# A nanobody against a halobacterial divalent cation tolerance protein

The target is a divalent cation tolerance protein from Halobacteria, possibly a single domain of it. Its site is mostly helical, with acidic and nonpolar side chains beside a histidine-bearing loop.

Target sequence: MGRSTRSPNPKSKQTQLRRQVIATCHERCAGLFAVSAVSDSVPTVYITVPPADADVIAETLVDERLAACVNRLSTTSTYRWEGEIHHDDEIVLLAKTTDSAYDALVDRVESLHPHDVPCIERFDEADVLESFATWRAETVD

Starting nanobody sequence: QVQLQESGGGLVQPGGSLRLSCAASGSDFVPPILGWYRQPPGKQREWVATIKVFGKANYADSVKGRFAISRDNAKNTVYLQMNDLKPEDTAVYYCNAFRSGTDSWGQGTQVTVSS

Structure prediction before any mutation:
């Protein structure tokens, strides 16, 4: 019963699953991590740029395959500078990229950005449509 | 409109060094972003290095550790020190000024790395 009936288990599901799942897990986890890494590591990069620079920066990131696509949103920025509150028009770029391309994307944005300390922020997506994540990875690669 | 003139290209053996220079003229402003691009034979032009007016430099991965970009704002000149040159560094090197979404380009200088 017990030994021959694999840990009751396999059958909550039964059939030897528990022991083999654990033993297979460390070998198969490398494959699962690879798949999960693609799904789990699809960053959107938030970048603010002056309006005059938005076209070239967005086009460069797509043309050089550093981002699969770049959304552009008009915004106004409010900040303190030299004791005063300022408002500027800017463009937000939302660059859809991959974990592996992220560092190169940042270097490239910095190379074109007019500011000393540009706003470049990474948001890891908590969830993404699987087919979109697949397309993004293939487009950036 | 800014005018850019490169110099310093030539023939060099693998492992050798060259220093490129580019003088910018015809502008009332110090160019905020100066840089170097290159076009290898039969390939598209590719980014090499950029330097901002305050001195921050960025490099393509293929040249990090071997090339050094610098600028002299008083002379409106940008330099590219190229060390440990390899055959794959063979290209026409273009000086670039980038401001407010607009590129300006020099005519290019040939760098050939060959025995």
């Amino acid at each position: 019963m017990g030994r021959s009936t694999r840990s009751p288990n396999p059958k909550s599901k039964q059939t030897q699953l528990r022991r083999q799942v654990i033993a297979t897990c460390h070998e198969r986890c490398a494959g699962l991590f690879a798949v999960s890494a693609v799904s789990d590591s699809v960053p959107t990069v938030y970048i603010t740029v002056p309006p005059a620079d938005a076209d070239v920066i967005a086009e460069t990131l797509v043309d050089e395959r550093l981002a699969a696509c770049v959304n552009r949103l008009s915004t106004t920025s409010t900040y303190r500078w030299e004791g005063e509150i300022h408002h500027d028009d800017e463009i937000v770029l939302l660059a859809k990229t991959t974990d592996s391309a992220y560092d190169a994307l940042v270097d490239r944005v910095e190379s074109l950005h007019p500011h000393d300390v540009p706003c470049i922020e990474r948001f890891d997506e908590a969830d993404v449509l699987e087919s979109f994540a697949t397309w993004r990875a293939e487009t950036v690669d | 409109q800014v005018q850019l003139q490169e110099s310093g290209g030539g023939l060099v053996q693998p492992g050798g060094s060259l220093r490129l220079s580019c003088a910018a003229s015809g502008s009332d402003f110090v160019p905020p972003i100066l840089g170097w691009y290159r076009q290898p034979p039969g390939k598209q032009r590719e980014w090499v290095a950029t330097i901002k007016v305050f001195g921050k430099a960025n490099y393509a991965d293929s040249v990090k550790g071997r090339f050094a970009i610098s600028r002299d704002n008083a002379k409106n000149t940008v330099y590219l020190q190229m060390n440990d040159l390899k055959p794959e560094d063979t290209a026409v090197y273009y000086c670039n000024a980038f401001r407010s979404g607009t590129d300006s380009w020099g005519q290019g200088t040939q760098v050939t790395v060959s025995s």

On the target, the site includes helical residues Ala52, Asp53, Val56, Glu64, Asp107, Arg108, Glu110, Ser111 and Leu112, and loop residues His113 and His115. Numbering is sequential along each chain and follows no antibody scheme.

All structures and binding effects here are predictions, and no binder was made or tested. Each round swaps binder residues in the reference, the best design so far, which is initially the starting nanobody.

## Round 1

Asn58 to Tyr in CDR2, together with Gly101 to Asn in CDR3, ranks far worse. In the reference, Asn58 hydrogen-bonds to target Glu110 and rests against it and Ser111, while the Gly101 backbone hydrogen-bonds to target Asp53. The variant has no reliable pose, so neither swap can be singled out, and both are dropped.

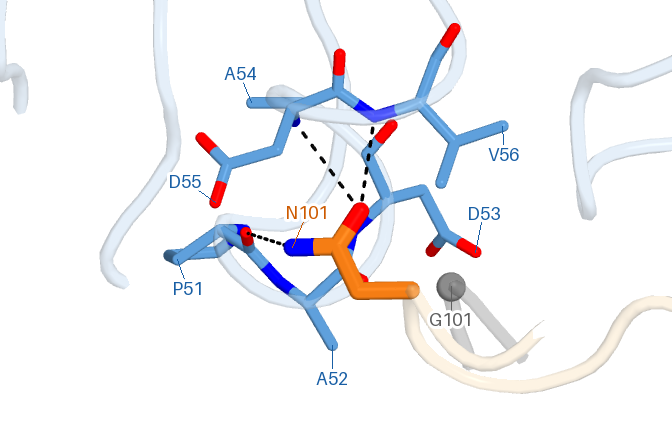
Gly101 to Asn near target Ala52, Asp53 and Val56, with the old side chain gray, the new one orange and target residues blue. The close-ups each come from a single predicted structure, whose polar contacts are dashed; the text counts only contacts that most of the models share.

## Round 2

With Ile33 to Trp in CDR1 and Thr50 to Leu in CDR2, the modelled interface deteriorates sharply. Ile33 originally lies against target Leu112, and Thr50 against target Ser111. Both replacements are bulkier and may crowd the helix, but the variant cannot be placed with confidence. The reference stays.

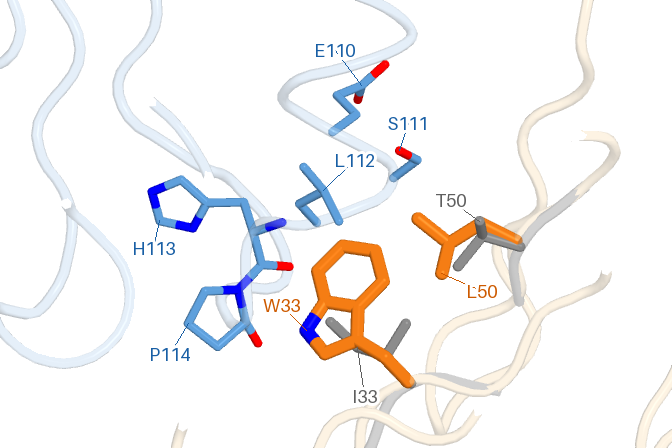
Ile33 to Trp and Thr50 to Leu, overlaid on the earlier pose near target Ser111 and Leu112.

## Round 3

Thr50 to His, on its own, is far inferior by the score and is discarded. Threonine's contact with target Ser111 gives way to an uncertain pose. This single swap suggests that the space beside Ser111 suits a short side chain better than a ring.

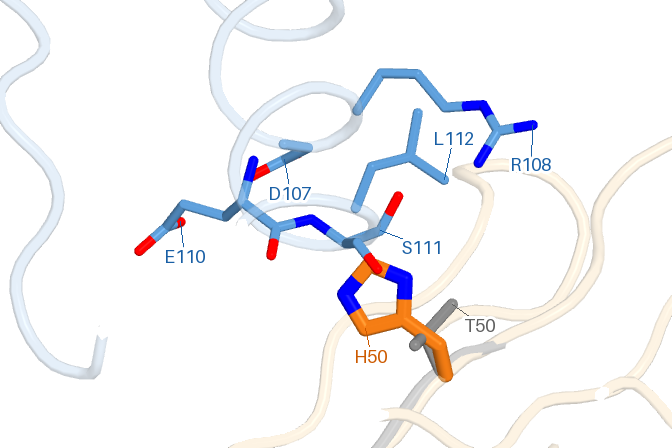
Thr50 to His, overlaid on the earlier pose near target Glu110, Ser111 and Leu112.

## Round 4

Lys52 to Leu in CDR2 and Ser100 to Arg in CDR3 come out far behind in the prediction. Lys52 hydrogen-bonds to the target backbone at Glu110, His113 and His115, which leucine's hydrocarbon side chain cannot do. Ser100 only grazes target Ala52 and Asp53. Losing the lysine is a plausible cause, though the paired swaps and unreliable pose leave this open. Neither is kept.

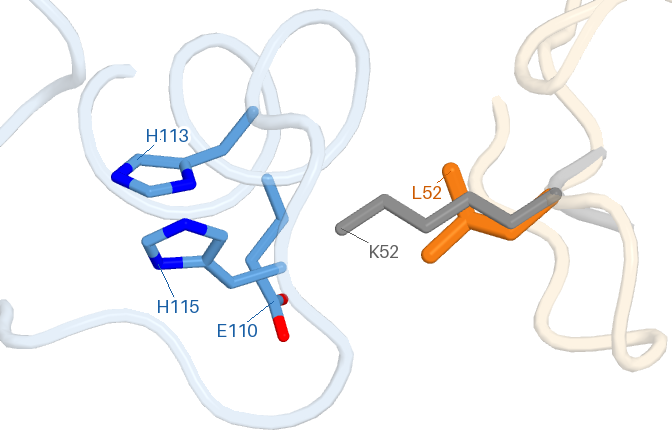
Lys52 to Leu, overlaid on the earlier pose near target Glu110, His113 and His115.

## Round 5

Combining Thr50 to His with Phe54 to Tyr, both in CDR2, ranks much worse. The binder shifts, and His50 meets target Arg3 instead of Ser111. Tyr54 keeps phenylalanine's contact with target Asp116, adds a backbone hydrogen bond to it and reaches target Trp81.

Other new contacts form, but binder Ile33 leaves target Leu112, and binder Tyr37 and Trp47 leave target Arg108. Since His50 also fares badly alone, the tyrosine need not be responsible. The reference is unchanged.

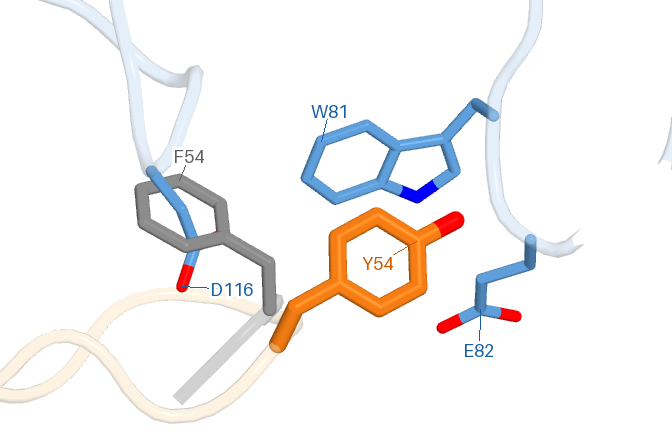
Phe54 to Tyr near target Trp81, Glu82 and Asp116, with the old binder overlaid on the new pose.

## Round 6

The pair Thr50 to Glu and Phe54 to Leu is predicted to bind far more weakly and is set aside. No dependable pose shows what replaces their contacts with target Ser111 and Asp116. A carboxylate at position 50 might be unwelcome near target Asp107 and Glu110, but its effect is not isolated.

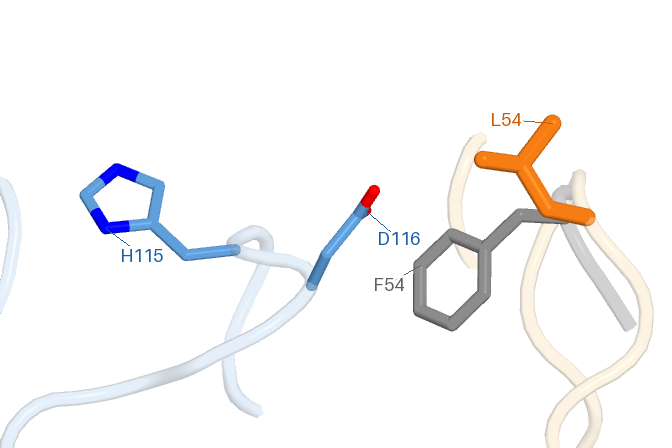
Phe54 to Leu, overlaid on the earlier pose near target His115 and Asp116.

## Round 7

Asn58 to Arg with Gly101 to Ala leaves the design far behind in the prediction. Arginine could in principle pair with target Glu110, asparagine's partner, and alanine adds only a methyl group near target Asp53. The pose is too uncertain to reveal which swap does the harm, and both are dropped.

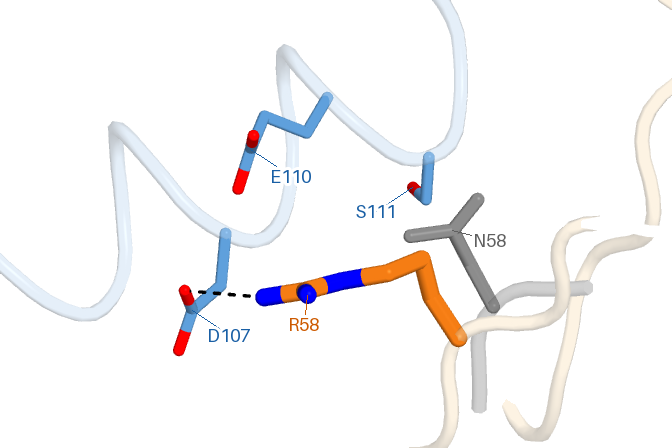
Asn58 to Arg near target Asp107, Glu110 and Ser111.

## Round 8

Phe54 to Trp with Ser100 to Glu ranks better. Where phenylalanine simply rests on target Asp116, tryptophan also hydrogen-bonds to it and reaches target His115. Glu100, like serine, only brushes target Ala52 and Asp53, and binder Lys52 loses its bond to the His115 backbone.

The larger indole ring, with its hydrogen-bond donor, may explain the gain, but a contribution from Glu100 cannot be excluded. Both swaps enter the reference.

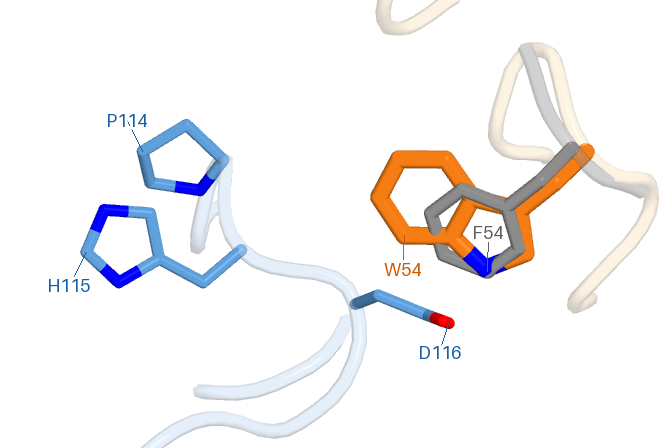
Phe54 to Trp near target Pro114, His115 and Asp116.

## Round 9

After Gly101 to Arg, the modelled interface deteriorates greatly. A positive charge might seem a good match for target Asp53, but glycine reaches that residue through its backbone, and the arginine variant has no trustworthy pose. There may be little room for a side chain here. Glycine stays.

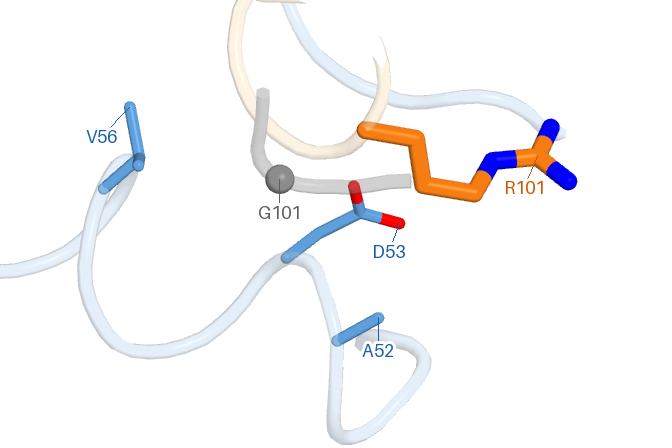
Gly101 to Arg, overlaid on the earlier pose near target Ala52, Asp53 and Val56.

## Round 10

Phe98 to Gln in CDR3 is far inferior by the score. The phenyl ring covers target Val56 and Leu112, whereas glutamine gives up that packing and hydrogen-bonds to the Leu112 backbone. One polar bond apparently cannot make up for uncovering a nonpolar patch, and the reference keeps Phe98.

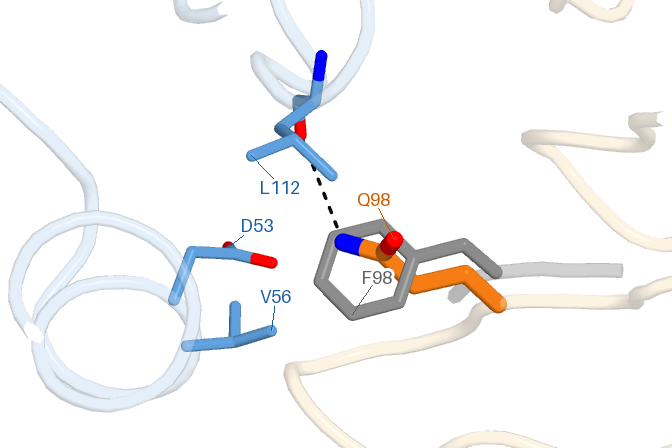
Phe98 to Gln near target Asp53, Val56 and Leu112.

## Round 11

Gly101 to Ile ranks far worse and is not kept. Glycine's backbone bond to target Asp53 is again replaced by an uncertain pose. Isoleucine is uncharged, so the trouble it shares with arginine is more likely bulk or reduced backbone freedom than charge.

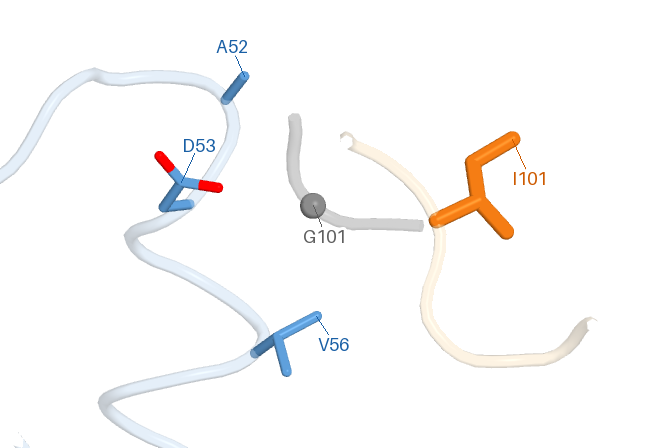
Gly101 to Ile, overlaid on the earlier pose near target Ala52, Asp53 and Val56.

## Round 12

Asn58 to Phe is predicted to bind more tightly. The ring gives up asparagine's hydrogen bond to target Glu110, but still lies against Glu110 and Ser111 and extends to Asp107. Binder Asp61 is no longer close to the like charge of Asp107, while binder Trp47 and Trp54 lose contact with target Ser111 and His115, respectively.

Broader packing and less repulsion probably outweigh these losses, and Phe58 joins the reference. In hindsight, the similar tyrosine in round 1 may have been held back by the accompanying Gly101 swap.

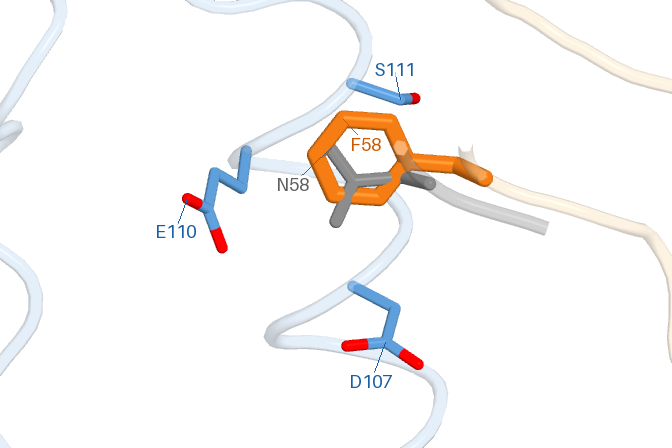
Asn58 to Phe near target Asp107, Glu110 and Ser111.

## Round 13

Gly101 to His comes out far behind the updated reference in the prediction. Histidine could offer target Asp53 a side-chain hydrogen bond in place of glycine's backbone one, yet no credible pose emerges. A polar ring seems to fit no better than a branched hydrocarbon, and glycine remains.

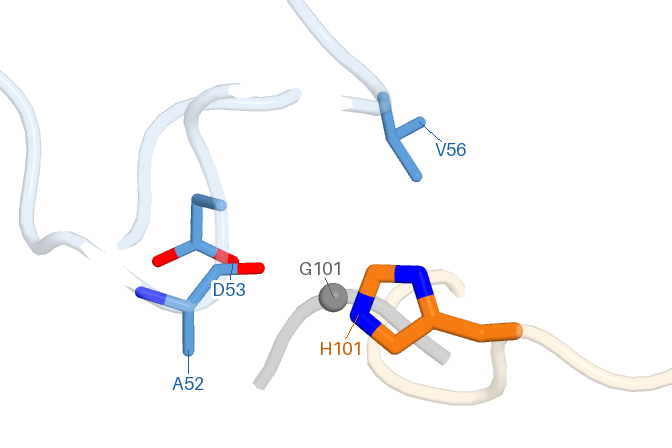
Gly101 to His, overlaid on the earlier pose near target Ala52, Asp53 and Val56.

## Round 14

Gly101 to Arg, now in the presence of Phe58, again ranks far worse and is discarded. As in round 9, glycine's bond to target Asp53 gives way to an unreliable pose. The gain in CDR2 does not appear to ease the restriction in CDR3.

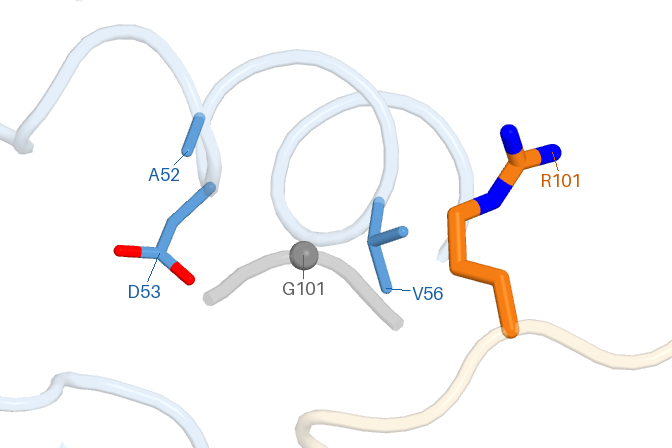
Gly101 to Arg, overlaid on the earlier pose beside target Ala52, Asp53 and Val56.

## Round 15

Thr50 to Arg with Phe98 to Tyr is predicted to bind much more weakly. Arg50 keeps threonine's contact with target Ser111 and adds a hydrogen bond to its backbone. Tyr98 touches and hydrogen-bonds to target Asp53 but leaves Val56 and Leu112.

The binder shifts toward target Pro114 and Asp116, losing the contacts of its Ile33 with target Leu112 and of its Tyr37 and Trp47 with target Arg108. The same losses accompany His50 in round 5, which suggests crowding at position 50. Neither swap is kept.

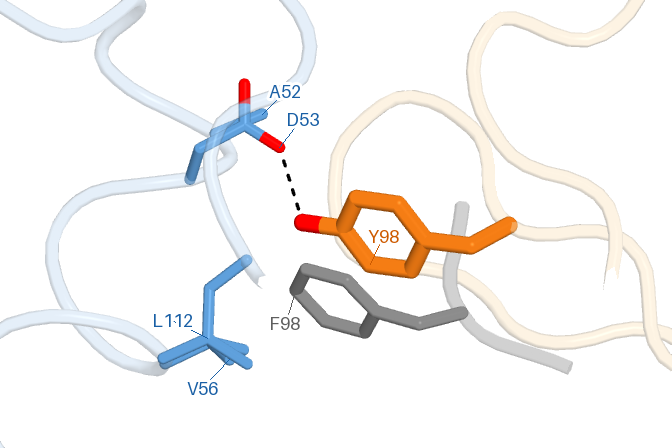
Phe98 to Tyr near target Ala52, Asp53, Val56 and Leu112.

## Round 16

With Trp54 to Ser and Phe98 to Tyr, the modelled interface improves. Serine makes no lasting target contact, giving up tryptophan's packing and hydrogen bond at target Asp116. Tyr98 retains phenylalanine's hold on target Val56 and Leu112 and adds a hydrogen bond to Asp53, while binder Gly101 loses its own bond to that residue.

Tyrosine plausibly serves both the nonpolar patch and its acidic edge, although the two swaps cannot be credited separately. The result also casts further suspicion on Arg50 in round 15. Both swaps enter the reference.

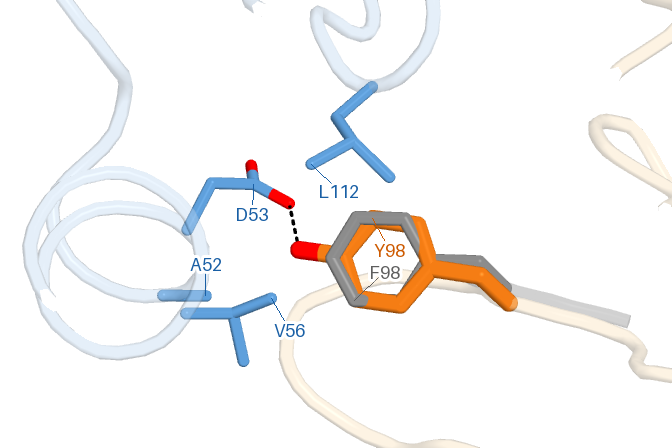
Phe98 to Tyr beside target Ala52, Asp53, Val56 and Leu112.

## Round 17

Tyr98 to Arg is far inferior by the score. Arginine still touches target Val56, but loses Leu112 and, despite its charge, does not take over the bond to Asp53. Binder Gly101 regains that bond, while binder Phe58 loses target Asp107. A flexible, charged chain seems a poor substitute for the ring, so Tyr98 stays.

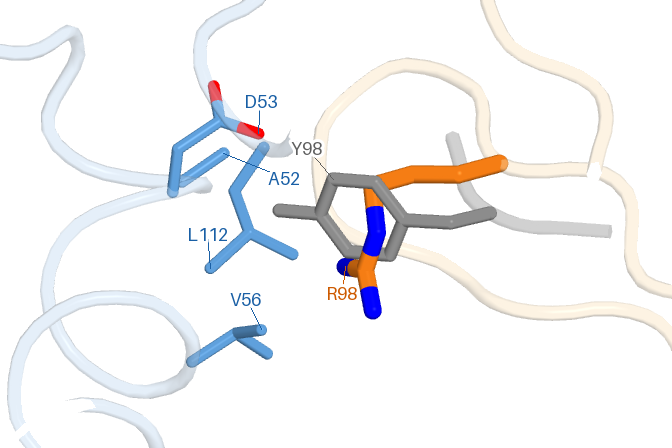
Tyr98 to Arg near target Ala52, Asp53, Val56 and Leu112.

## Round 18

Tyr98 to Ala ranks much worse and is dropped. Alanine keeps none of tyrosine's contacts with target Asp53, Val56 and Leu112. Although binder Gly101 recovers its bond to Asp53, binder Ile33 loses target Leu112 and binder Tyr37 loses its bond to target Arg108. The ring may therefore help to seat the wider interface.

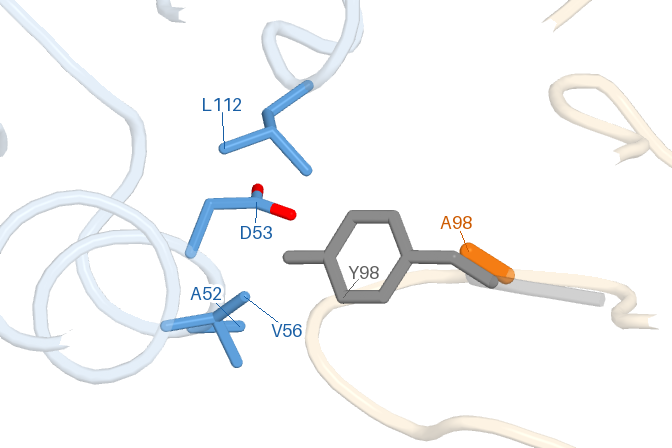
Tyr98 to Ala near target Ala52, Asp53, Val56 and Leu112.

## The final design

The best design comes from round 16 and differs from the start by Phe54 to Ser, Asn58 to Phe, Phe98 to Tyr and Ser100 to Glu. It ranks far better than the starting nanobody, and its interface is predicted with confidence.

Final sequence: QVQLQESGGGLVQPGGSLRLSCAASGSDFVPPILGWYRQPPGKQREWVATIKVSGKAFYADSVKGRFAISRDNAKNTVYLQMNDLKPEDTAVYYCNAYREGTDSWGQGTQVTVSS

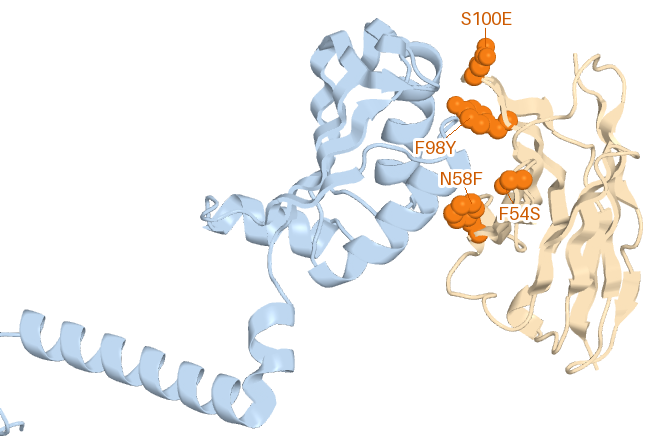
The final complex, with the target pale blue, the binder pale orange and side chains that differ from the start as orange spheres.

## What the target wants from a binder

The predictions favor aromatic rings at two binder positions. Tyr98 covers target Val56 and Leu112 while bonding to Asp53, and Phe58 lies across target Asp107, Glu110 and Ser111. Between them, the favored designs keep Ile33 against target Leu112 and a small Thr50 against target Ser111.

Polar contacts complete the modelled interface. Binder Lys52 hydrogen-bonds to the target backbone at Glu110 and His113, and binder Lys56 and Lys64 form salt bridges with target Glu110 and Asp107, respectively. Framework Tyr37 and Trp47 hold target Arg108. None of these residues is swapped alone, so their individual value is unknown. Contact from binder position 54 appears dispensable, and position 100 shows no clear preference.

The predictions argue against enlarging Thr50, removing the ring at position 98 or replacing Gly101, although the glycine swaps all precede Tyr98. They also give no support to adding arginine merely because the site is acidic. Fitting the helical surface appears to matter more than offering it extra charge.